# Fitting an antibody to a Hymenobacter RelE/ParE toxin

An aspartate juts from a helix of the target, a type II toxin-antitoxin system RelE/ParE family toxin from Hymenobacter, and the starting antibody Fv cups it in hydrogen bonds. All structures and outcomes here are computed rather than measured, reflecting how a structure predictor judges each interface.

Target: MSETARTVNLTETFLDGLAAIQAYQGQAEAAKGRQLSSAIVDFACDVIGAFPHAYPRHHIPQHPDRDYRRAVFRRDYVLIYRVTENEVTFLLIYGARQNPPDTLPE

Starting Fv: VH: EVQLVQSGAEVKKPGESLRISCKGSGYTFTDAYVEWVRQMPGKGLEWMGDIDPYDGRTTYSPSFQGHVTISADKSISTAYLQWSSLKASDTAMYYCARFEFDGWEREDYWGQGTLVTVSS VL: DIVMTQTPLSLPVTPGEPASISCKSSQSLGSLLGALYFLTWYLQKPGQSPQLLIYWASNRYSGVPDRFSGSGSGTDFTLKISRVEAEDVGVYYCQNLKGGVFTFGQGTKLEIK

Structure prediction before any mutation:
């Protein structure tokens, strides 16, 4: 992996999804929700950020020339992100058992 | 069942070339990295490098950069470790391992090892 | 490269007694928010390939007995065996998974005395 470090961007839509996951998983105990959301952010920044091309391509028909990827955190949460030369941009997160949203933020 | 099966033991002389292999089965070969690890006689484990079989992208430990070549043929689910000119100090056991990207990112399966002996 | 230092290098143990192995890294193996630790433990039994024991510092791999436990944070990590059995003989390695070059510790040889 000896690539130049990329900036990791977390979009508003991704952060909204993360907040919903934190709130839902923290209903009985708020600390568990925070621990989960912290682990997901660390996975995005430090794991995916280190291996941005290791995860499967995610095809978006509206943008066939862009490099979108789909990673799964601990079999439970799907992260959709875009890779460019200088950036990794996290666009969406949702539960692995849910239908993905119909639209993807740019 | 996930398996990594390595090629058989090799006895070589200094200056000869060699390519050893690691064949993965029981999983989608291009979904995981293959890593190579050296263990010199009586010594510990040394990470040599890895390959993404999907596109052939490699990473090498600085200690092995320029001394070995890691490659893969995804059509036959096989990774390779290669020397163009062996040295006696290359005598070692060589392991391959799978680095899985399933949200737990770990080296969960190892090959049986290939013993390479280089002597004059 | 992140240097991984194990202590002790040799660990003779009486069966039924506990054992503890230390692994120290030259740089923090913690993630940005401190929720993850990039440290893995392996056992290499005599004549065998290494086998995964503990990943992400504290998670036991499938089939690993619960007498094995991992702990630690930052630069200091510990593998414990609560009651050593004869089948636990071998060399234990820690490995860094953060630095892009996945360095191993020197190994700790556990022997029954």
């Amino acid at each position: 992996m000896s690539e130049t470090a990329r900036t990791v961007n977390l979009t508003e839509t991704f952060l909204d999804g993360l907040a919903a996951i934190q709130a839902y998983q923290g209903q009985a105990e708020a600390a568990k929700g925070r621990q989960l959301s912290s682990a997901i952010v660390d996975f995005a920044c430090d794991v995916i950020g280190a291996f941005p091309h290791a995860y499967p391509r995610h095809h978006i028909p509206q943008h066939p020339d862009r490099d979108y990827r789909r990673a799964v955190f601990r079999r439970d949460y799907v992260l959709i992100y875009r890779v460019t030369e200088n950036e990794v941009t996290f666009l969406l997160i949702y539960g692995a058992r849910q239908n993905p949203p119909d639209t993807l933020p740019e | 069942e996930v398996q990594l099966v390595q090629s058989g033991a090799e006895v070589k002389k200094p200056g000869e070339s060699l390519r050893i292999s690691c064949k993965g089965s029981g999983y989608t070969f291009t979904d995981a990295y293959v890593e190579w690890v050296r263990q010199m006689p009586g010594k510990g484990l040394e990470w040599m490098g890895d390959i993404d079989p999907y596109d052939g992208r490699t990473t090498y430990s600085p200690s092995f950069q320029g001394h070995v070549t890691i490659s893969a043929d995804k059509s036959i689910s096989t990774a390779y470790l290669q020397w163009s000119s062996l040295k006696a100090s290359d005598t070692a056991m060589y392991y391959c391992a799978r680095f899985e990207f399933d949200g737990w990112e770990r080296e969960d399966y190892w090959g049986q090892g290939t013993l390479v002996t280089v002597s004059s | 490269d992140i240097v991984m230092t194990q202590t002790p290098l040799s660990l003779p143990v009486t069966p039924g007694e506990p054992a503890s192995i230390s692994c120290k890294s030259s740089q923090s193996l913690g993630s940005l928010l401190g929720a993850l630790y990039f440290l893995t433990w392996y056992l290499q039994k005599p004549g065998q390939s290494p086998q995964l024991l503990i990943y992400w510092a504290s998670n036991r791999y499938s089939g690993v007995p619960d007498r094995f436990s991992g702990s630690g944070s930052g630069t200091d990590f510990t593998l414990k065996i609560s009651r050593v059995e004869a089948e636990d003989v071998g060399v234990y390695y820690c490995q860094n998974l953060k630095g892009g070059v996945f360095t191993f510790g020197q190994g700790t040889k556990l022997e029954i005395k």

The prefixes H: and L: mark the antibody's heavy and light chains; unprefixed residues are the target's. Numbering is sequential along each chain. Initially, CDR-L1 holds that aspartate, D42, and nearby D46, while heavy-chain aromatics cover F51 and A54. Each mutant is built on the current lead and compared with it.

## H:W104D/L:S31Q

Q: Which way does H:W104D/L:S31Q move predicted binding?

A: Sharply downward, so the starting design stays. In the lead, H:W104 of CDR-H3 rests against R74, and L:S31 hydrogen-bonds to D42. The mutant cannot be placed reliably, so its contacts offer no explanation.

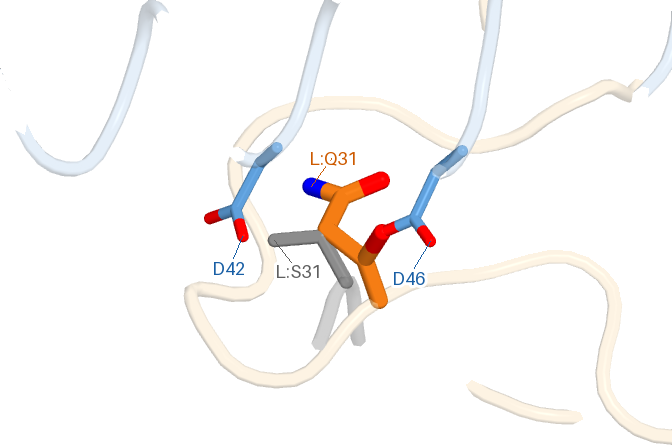
L:S31Q beside D42 and D46, with the old side chain gray, the new one orange and target residues blue. Each close-up shows one of several predicted models, with close polar atoms joined by dashes; the text goes by what most predictions agree on, which may be fewer bonds.

## H:T59S/L:A35S

Q: Is predicted binding diminished in H:T59S/L:A35S?

A: No, it is enhanced, and this becomes the current lead. In CDR-H2, H:S59 hydrogen-bonds to the backbone of M1, a residue the threonine only grazed. In CDR-L1, L:A35 offered D42 a backbone hydrogen bond; L:S35 bonds to D46 through both backbone and hydroxyl. The new bonds may help, but the pose also shifts, moving H:Y33 from F51 to M1 and H53, and neither serine can be credited alone.

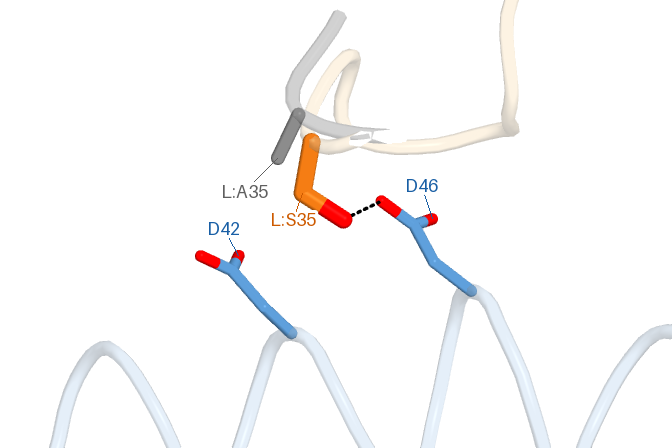
L:A35S near D42 and D46, with the old binder laid onto the new pose.

## H:Y33M/H:Y54E

Q: Does H:Y33M/H:Y54E compromise recognition?

A: No, predicted recognition is about the same, and the lead stays. In CDR-H1, methionine gives up the tyrosine's contacts with M1, H53 and A54. In CDR-H2, H:E54 adds a salt bridge to R57, where tyrosine merely packed. Gain and loss may cancel.

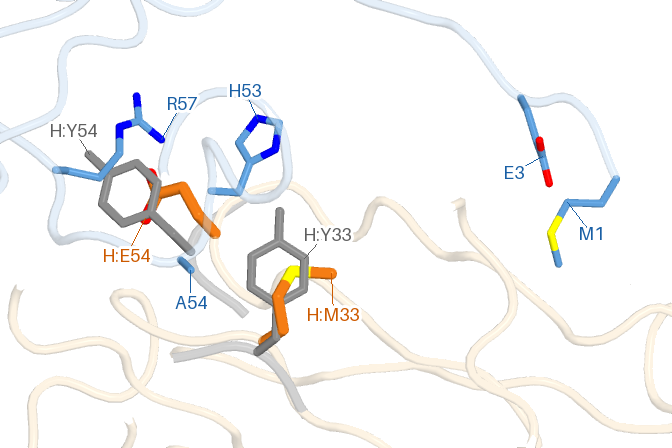
H:Y33M/H:Y54E with M1, H53, A54 and R57.

## H:Y33S/L:S31W

Q: True or false: H:Y33S/L:S31W changes binding very little.

A: False; predicted binding deteriorates greatly, and the pair is dropped. The mutations remove the ring lying against H53 and the hydroxyl now bonded to D46. Tryptophan may crowd the helix, but no dependable pose emerges to show it.

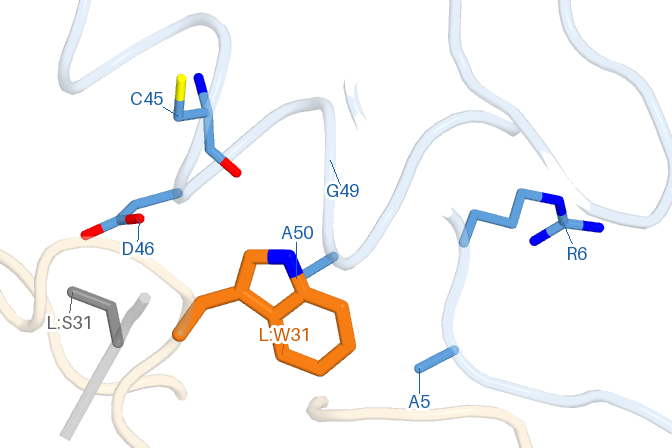
L:S31W with R6, C45, D46 and A50.

## H:Y33T/L:L33D

Q: Would one expect H:Y33T/L:L33D to bind less well than the current lead?

A: Yes, far weaker binding is expected, so the lead holds. L:L33 lies against V41, C45 and D46, where aspartate would bring negative charge to a partly greasy, partly acidic surface. Threonine also lacks the reach of H:Y33. Either could matter, as the mutant's placement is uncertain.

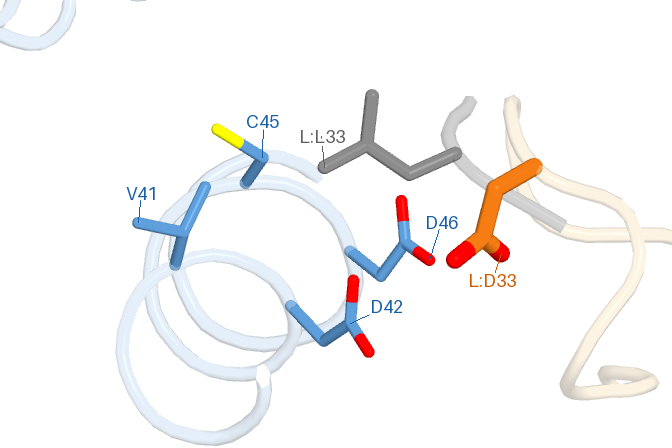
L:L33D near V41, D42, C45 and D46, with the mutant laid onto the earlier pose.

## H:Y33L/L:F38T

Q: How does H:Y33L/L:F38T affect recognition?

A: Predicted recognition suffers badly, and neither mutation is kept. Two rings disappear: H:Y33 from beside H53 and A54, and L:F38 of CDR-L1 from A50 and F51. Lost packing is a plausible cause, though there is no trustworthy pose to inspect.

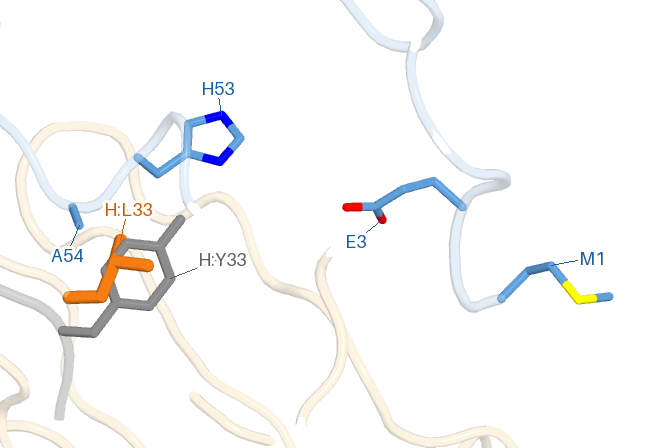
H:Y33L with M1, E3, H53 and A54.

## H:D50E/L:S31Q

Q: In which direction does H:D50E/L:S31Q take predicted binding?

A: Steeply downward, leaving the lead unchanged. H:D50 of CDR-H2 hydrogen-bonds to the M1 backbone, and L:S31 to D46. Both replacements are polar but longer, and may overshoot their partners. Where this mutant sits is unresolved.

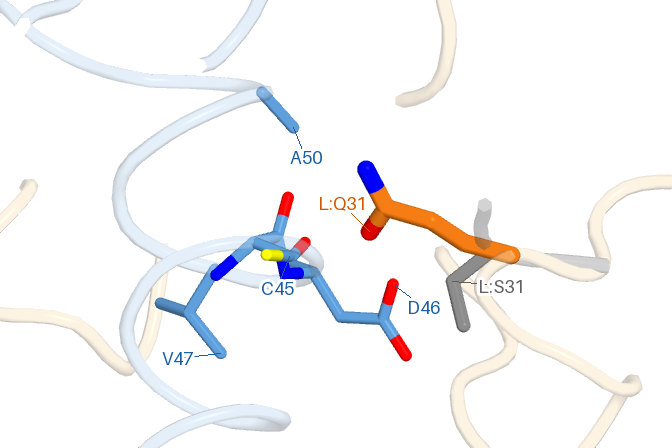
L:S31Q near C45, D46, V47 and A50, with the mutant laid onto the earlier pose.

## L:L32S/L:L36M

Q: Does L:L32S/L:L36M diminish predicted binding?

A: No, it enhances it, and both CDR-L1 mutations are carried forward. L:S32 keeps the backbone hydrogen bond to D46 and adds one through its hydroxyl. Flexible L:M36 settles against D42 and V47, whereas leucine only brushed D46 and V47.

The pose shifts too: H:D31 forms a salt bridge with R69, H:D52 bonds to H53, and H:Y33 returns to F51 as contacts with M1 fall away. The gain may come from this whole rearrangement.

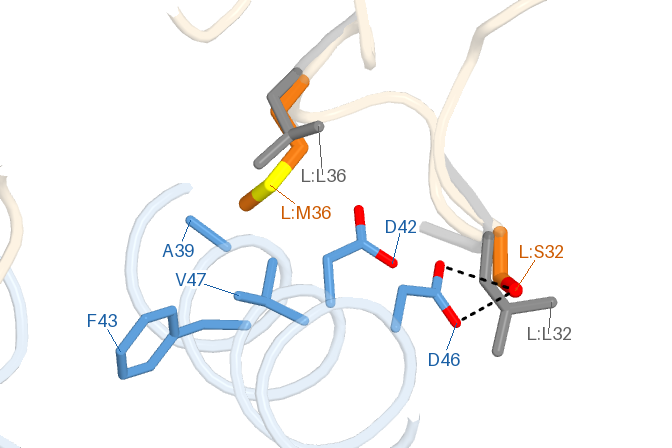
L:L32S/L:L36M with D42, D46 and V47, the old binder laid onto the new pose.

## H:Y33W/L:Y37D

Q: Is recognition compromised by H:Y33W/L:Y37D?

A: No, modelled recognition is essentially unaffected, and the lead remains. Tryptophan keeps the contact with F51 but loses H53 and A54, while H:Y54 gains a hydrogen bond to D67. Neither L:Y37 nor its replacement steadily touches the target, which may be why the charge is tolerated.

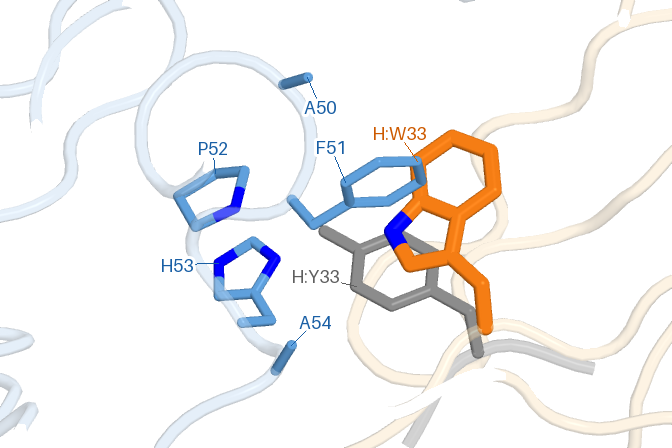
H:Y33W beside F51, H53 and A54.

## H:Y33W/L:M36L

Q: True or false: H:Y33W/L:M36L leaves binding much as it was.

A: False; predicted binding falls steeply, and the mutant is set aside. The restored leucine only skims the helix, tryptophan lands on M1 and H53 instead of F51, and the shifted pose loses the R69 salt bridge. Since H:Y33W is tolerated alongside L:Y37D, suspicion falls on losing the methionine, though that change is not tested alone.

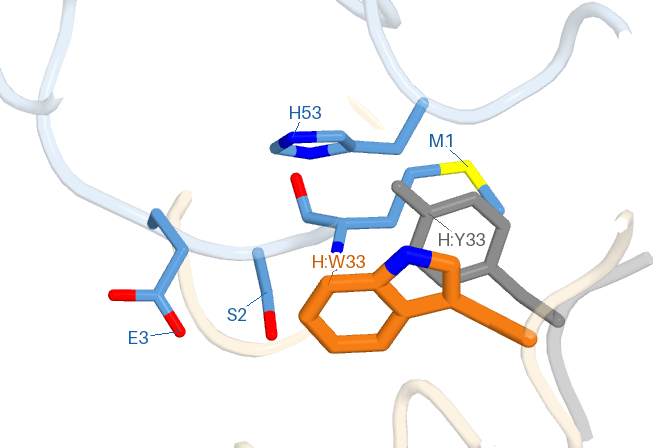
H:Y33W near M1 and H53, with the old binder laid onto the new pose.

## H:F101R/L:L33E

Q: Would one anticipate weaker binding from H:F101R/L:L33E?

A: Yes, much weaker binding is predicted, so the lead stands. In CDR-H3, H:F101 touches V47, F51 and Y55; arginine keeps F51 and makes a backbone hydrogen bond to Y55, but loses V47. L:E33 retains the leucine's contacts with S38, V41 and D42. With so much preserved, charge may be the trouble: a cation on a hydrophobic patch, and an acid beside an acid.

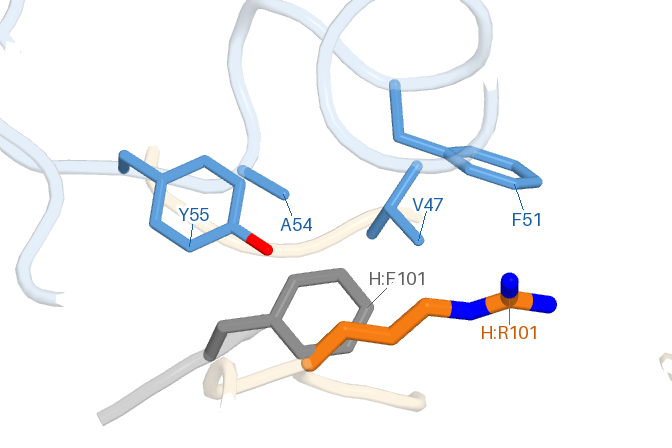
H:F101R with V47, F51, A54 and Y55.

## H:E105A/L:F102L

Q: What does H:E105A/L:F102L do to recognition?

A: Predicted recognition suffers, and the pair is discarded. H:E105 only grazes R75, so alanine forfeits little visible contact. In CDR-L3, leucine touches M1 where phenylalanine met F51, and elsewhere H:F101 loses V47. Thinner hydrophobic packing may explain the decline.

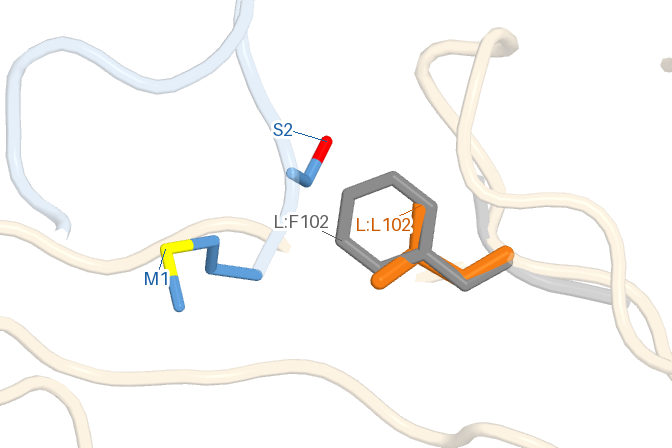
L:F102L near M1 and S2, with the old binder laid onto the new pose.

## H:Y54L/H:F101G

Q: Which way, if any, does predicted binding move with H:Y54L/H:F101G?

A: Upward, making this the current lead. H:L54 keeps the tyrosine's contact with H53 but leaves D67. H:G101 gives up the ring's packing and forms a backbone-to-backbone hydrogen bond with A54. Glycine may let the main chains draw closer, although its contribution cannot be separated from the leucine's.

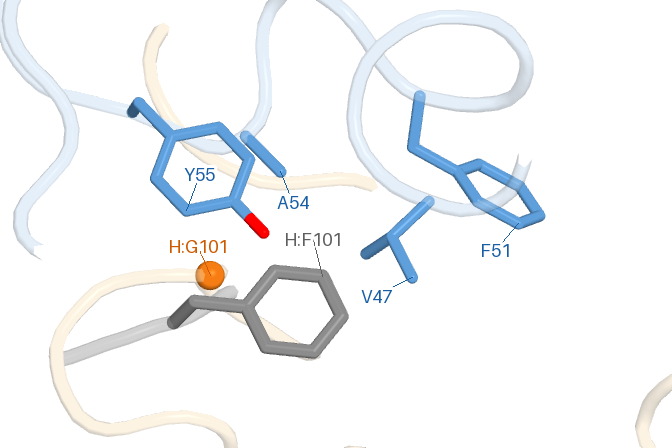
H:F101G with V47, F51, A54 and Y55.

## H:Y33W/H:R57Q

Q: Is predicted binding diminished in H:Y33W/H:R57Q?

A: Yes, greatly, and the lead is retained. Despite the like charge of nearby R6, H:R57 of CDR-H2 lies against E3 and R6 and bonds to the backbones of T4 and E85. Glutamine holds none of these. Tryptophan again keeps only F51, and the H:G101 bond to A54 disappears. The arginine's reach probably matters, though tryptophan may also cost more in this lead.

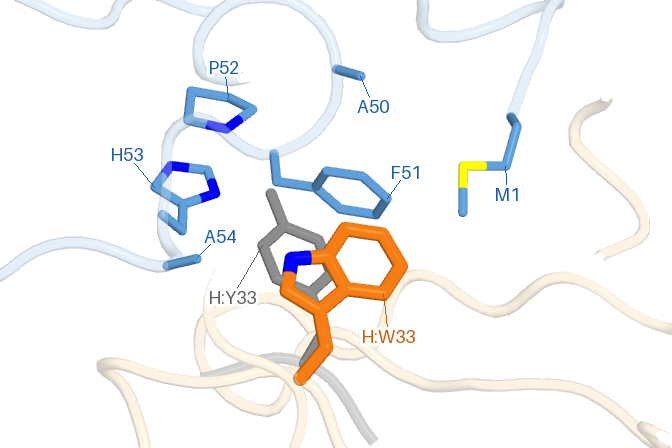
H:Y33W with M1, F51, H53 and A54.

## H:A32E/L:W56M

Q: Does H:A32E/L:W56M compromise recognition?

A: Yes, predicted recognition is compromised, so neither mutation is adopted. In CDR-H1, H:E32 hardly reaches the target, much like the alanine. In CDR-L2, L:W56 covers F43 and V47, while methionine just brushes V47, and the bond between H:G101 and A54 is lost. This patch may need a broad ring.

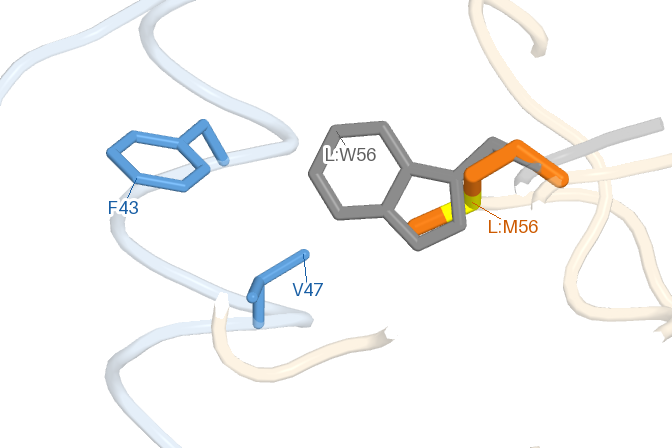
L:W56M beside F43 and V47.

## What this target wants

The best design carries H:Y54L/H:T59S/H:F101G/L:L32S/L:A35S/L:L36M. It is predicted to bind far better than the start, with moderate confidence in the modelled interface.

Final Fv: VH: EVQLVQSGAEVKKPGESLRISCKGSGYTFTDAYVEWVRQMPGKGLEWMGDIDPLDGRTSYSPSFQGHVTISADKSISTAYLQWSSLKASDTAMYYCARFEGDGWEREDYWGQGTLVTVSS VL: DIVMTQTPLSLPVTPGEPASISCKSSQSLGSSLGSMYFLTWYLQKPGQSPQLLIYWASNRYSGVPDRFSGSGSGTDFTLKISRVEAEDVGVYYCQNLKGGVFTFGQGTKLEIK

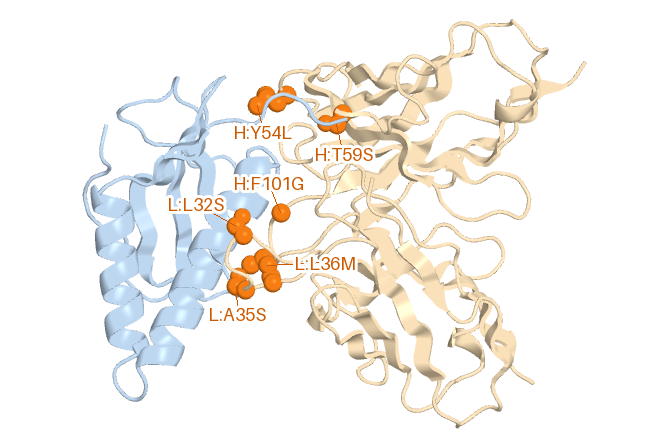
The final complex, with the target pale blue, the binder pale orange and side chains that differ from the start as orange spheres.

At D42 and D46, the predictions favor small hydrogen-bond donors, L:S31, L:S32 and L:S35, supported by the CDR-L1 backbone and nonpolar L:L33 and L:M36. Over F43, V47 and F51, they favor aromatics: L:F38, L:W56, L:F102 and H:F99. Around H53 and A54, the preferred combination is H:Y33, H:D52, H:L54 and tiny H:G101, though the tyrosine is sometimes replaceable. Farther out, long H:R57 reaches the target backbone, and acidic H:D31 and H:D55 pair with R69 and R6.

Because the mutations come in pairs, the warnings are inferences. The predictions discourage larger residues at L:S31, acids at L:L33, a return to leucine at L:M36, arginine in place of H:G101, shortening H:R57, and stripping light-chain rings from the hydrophobic patch.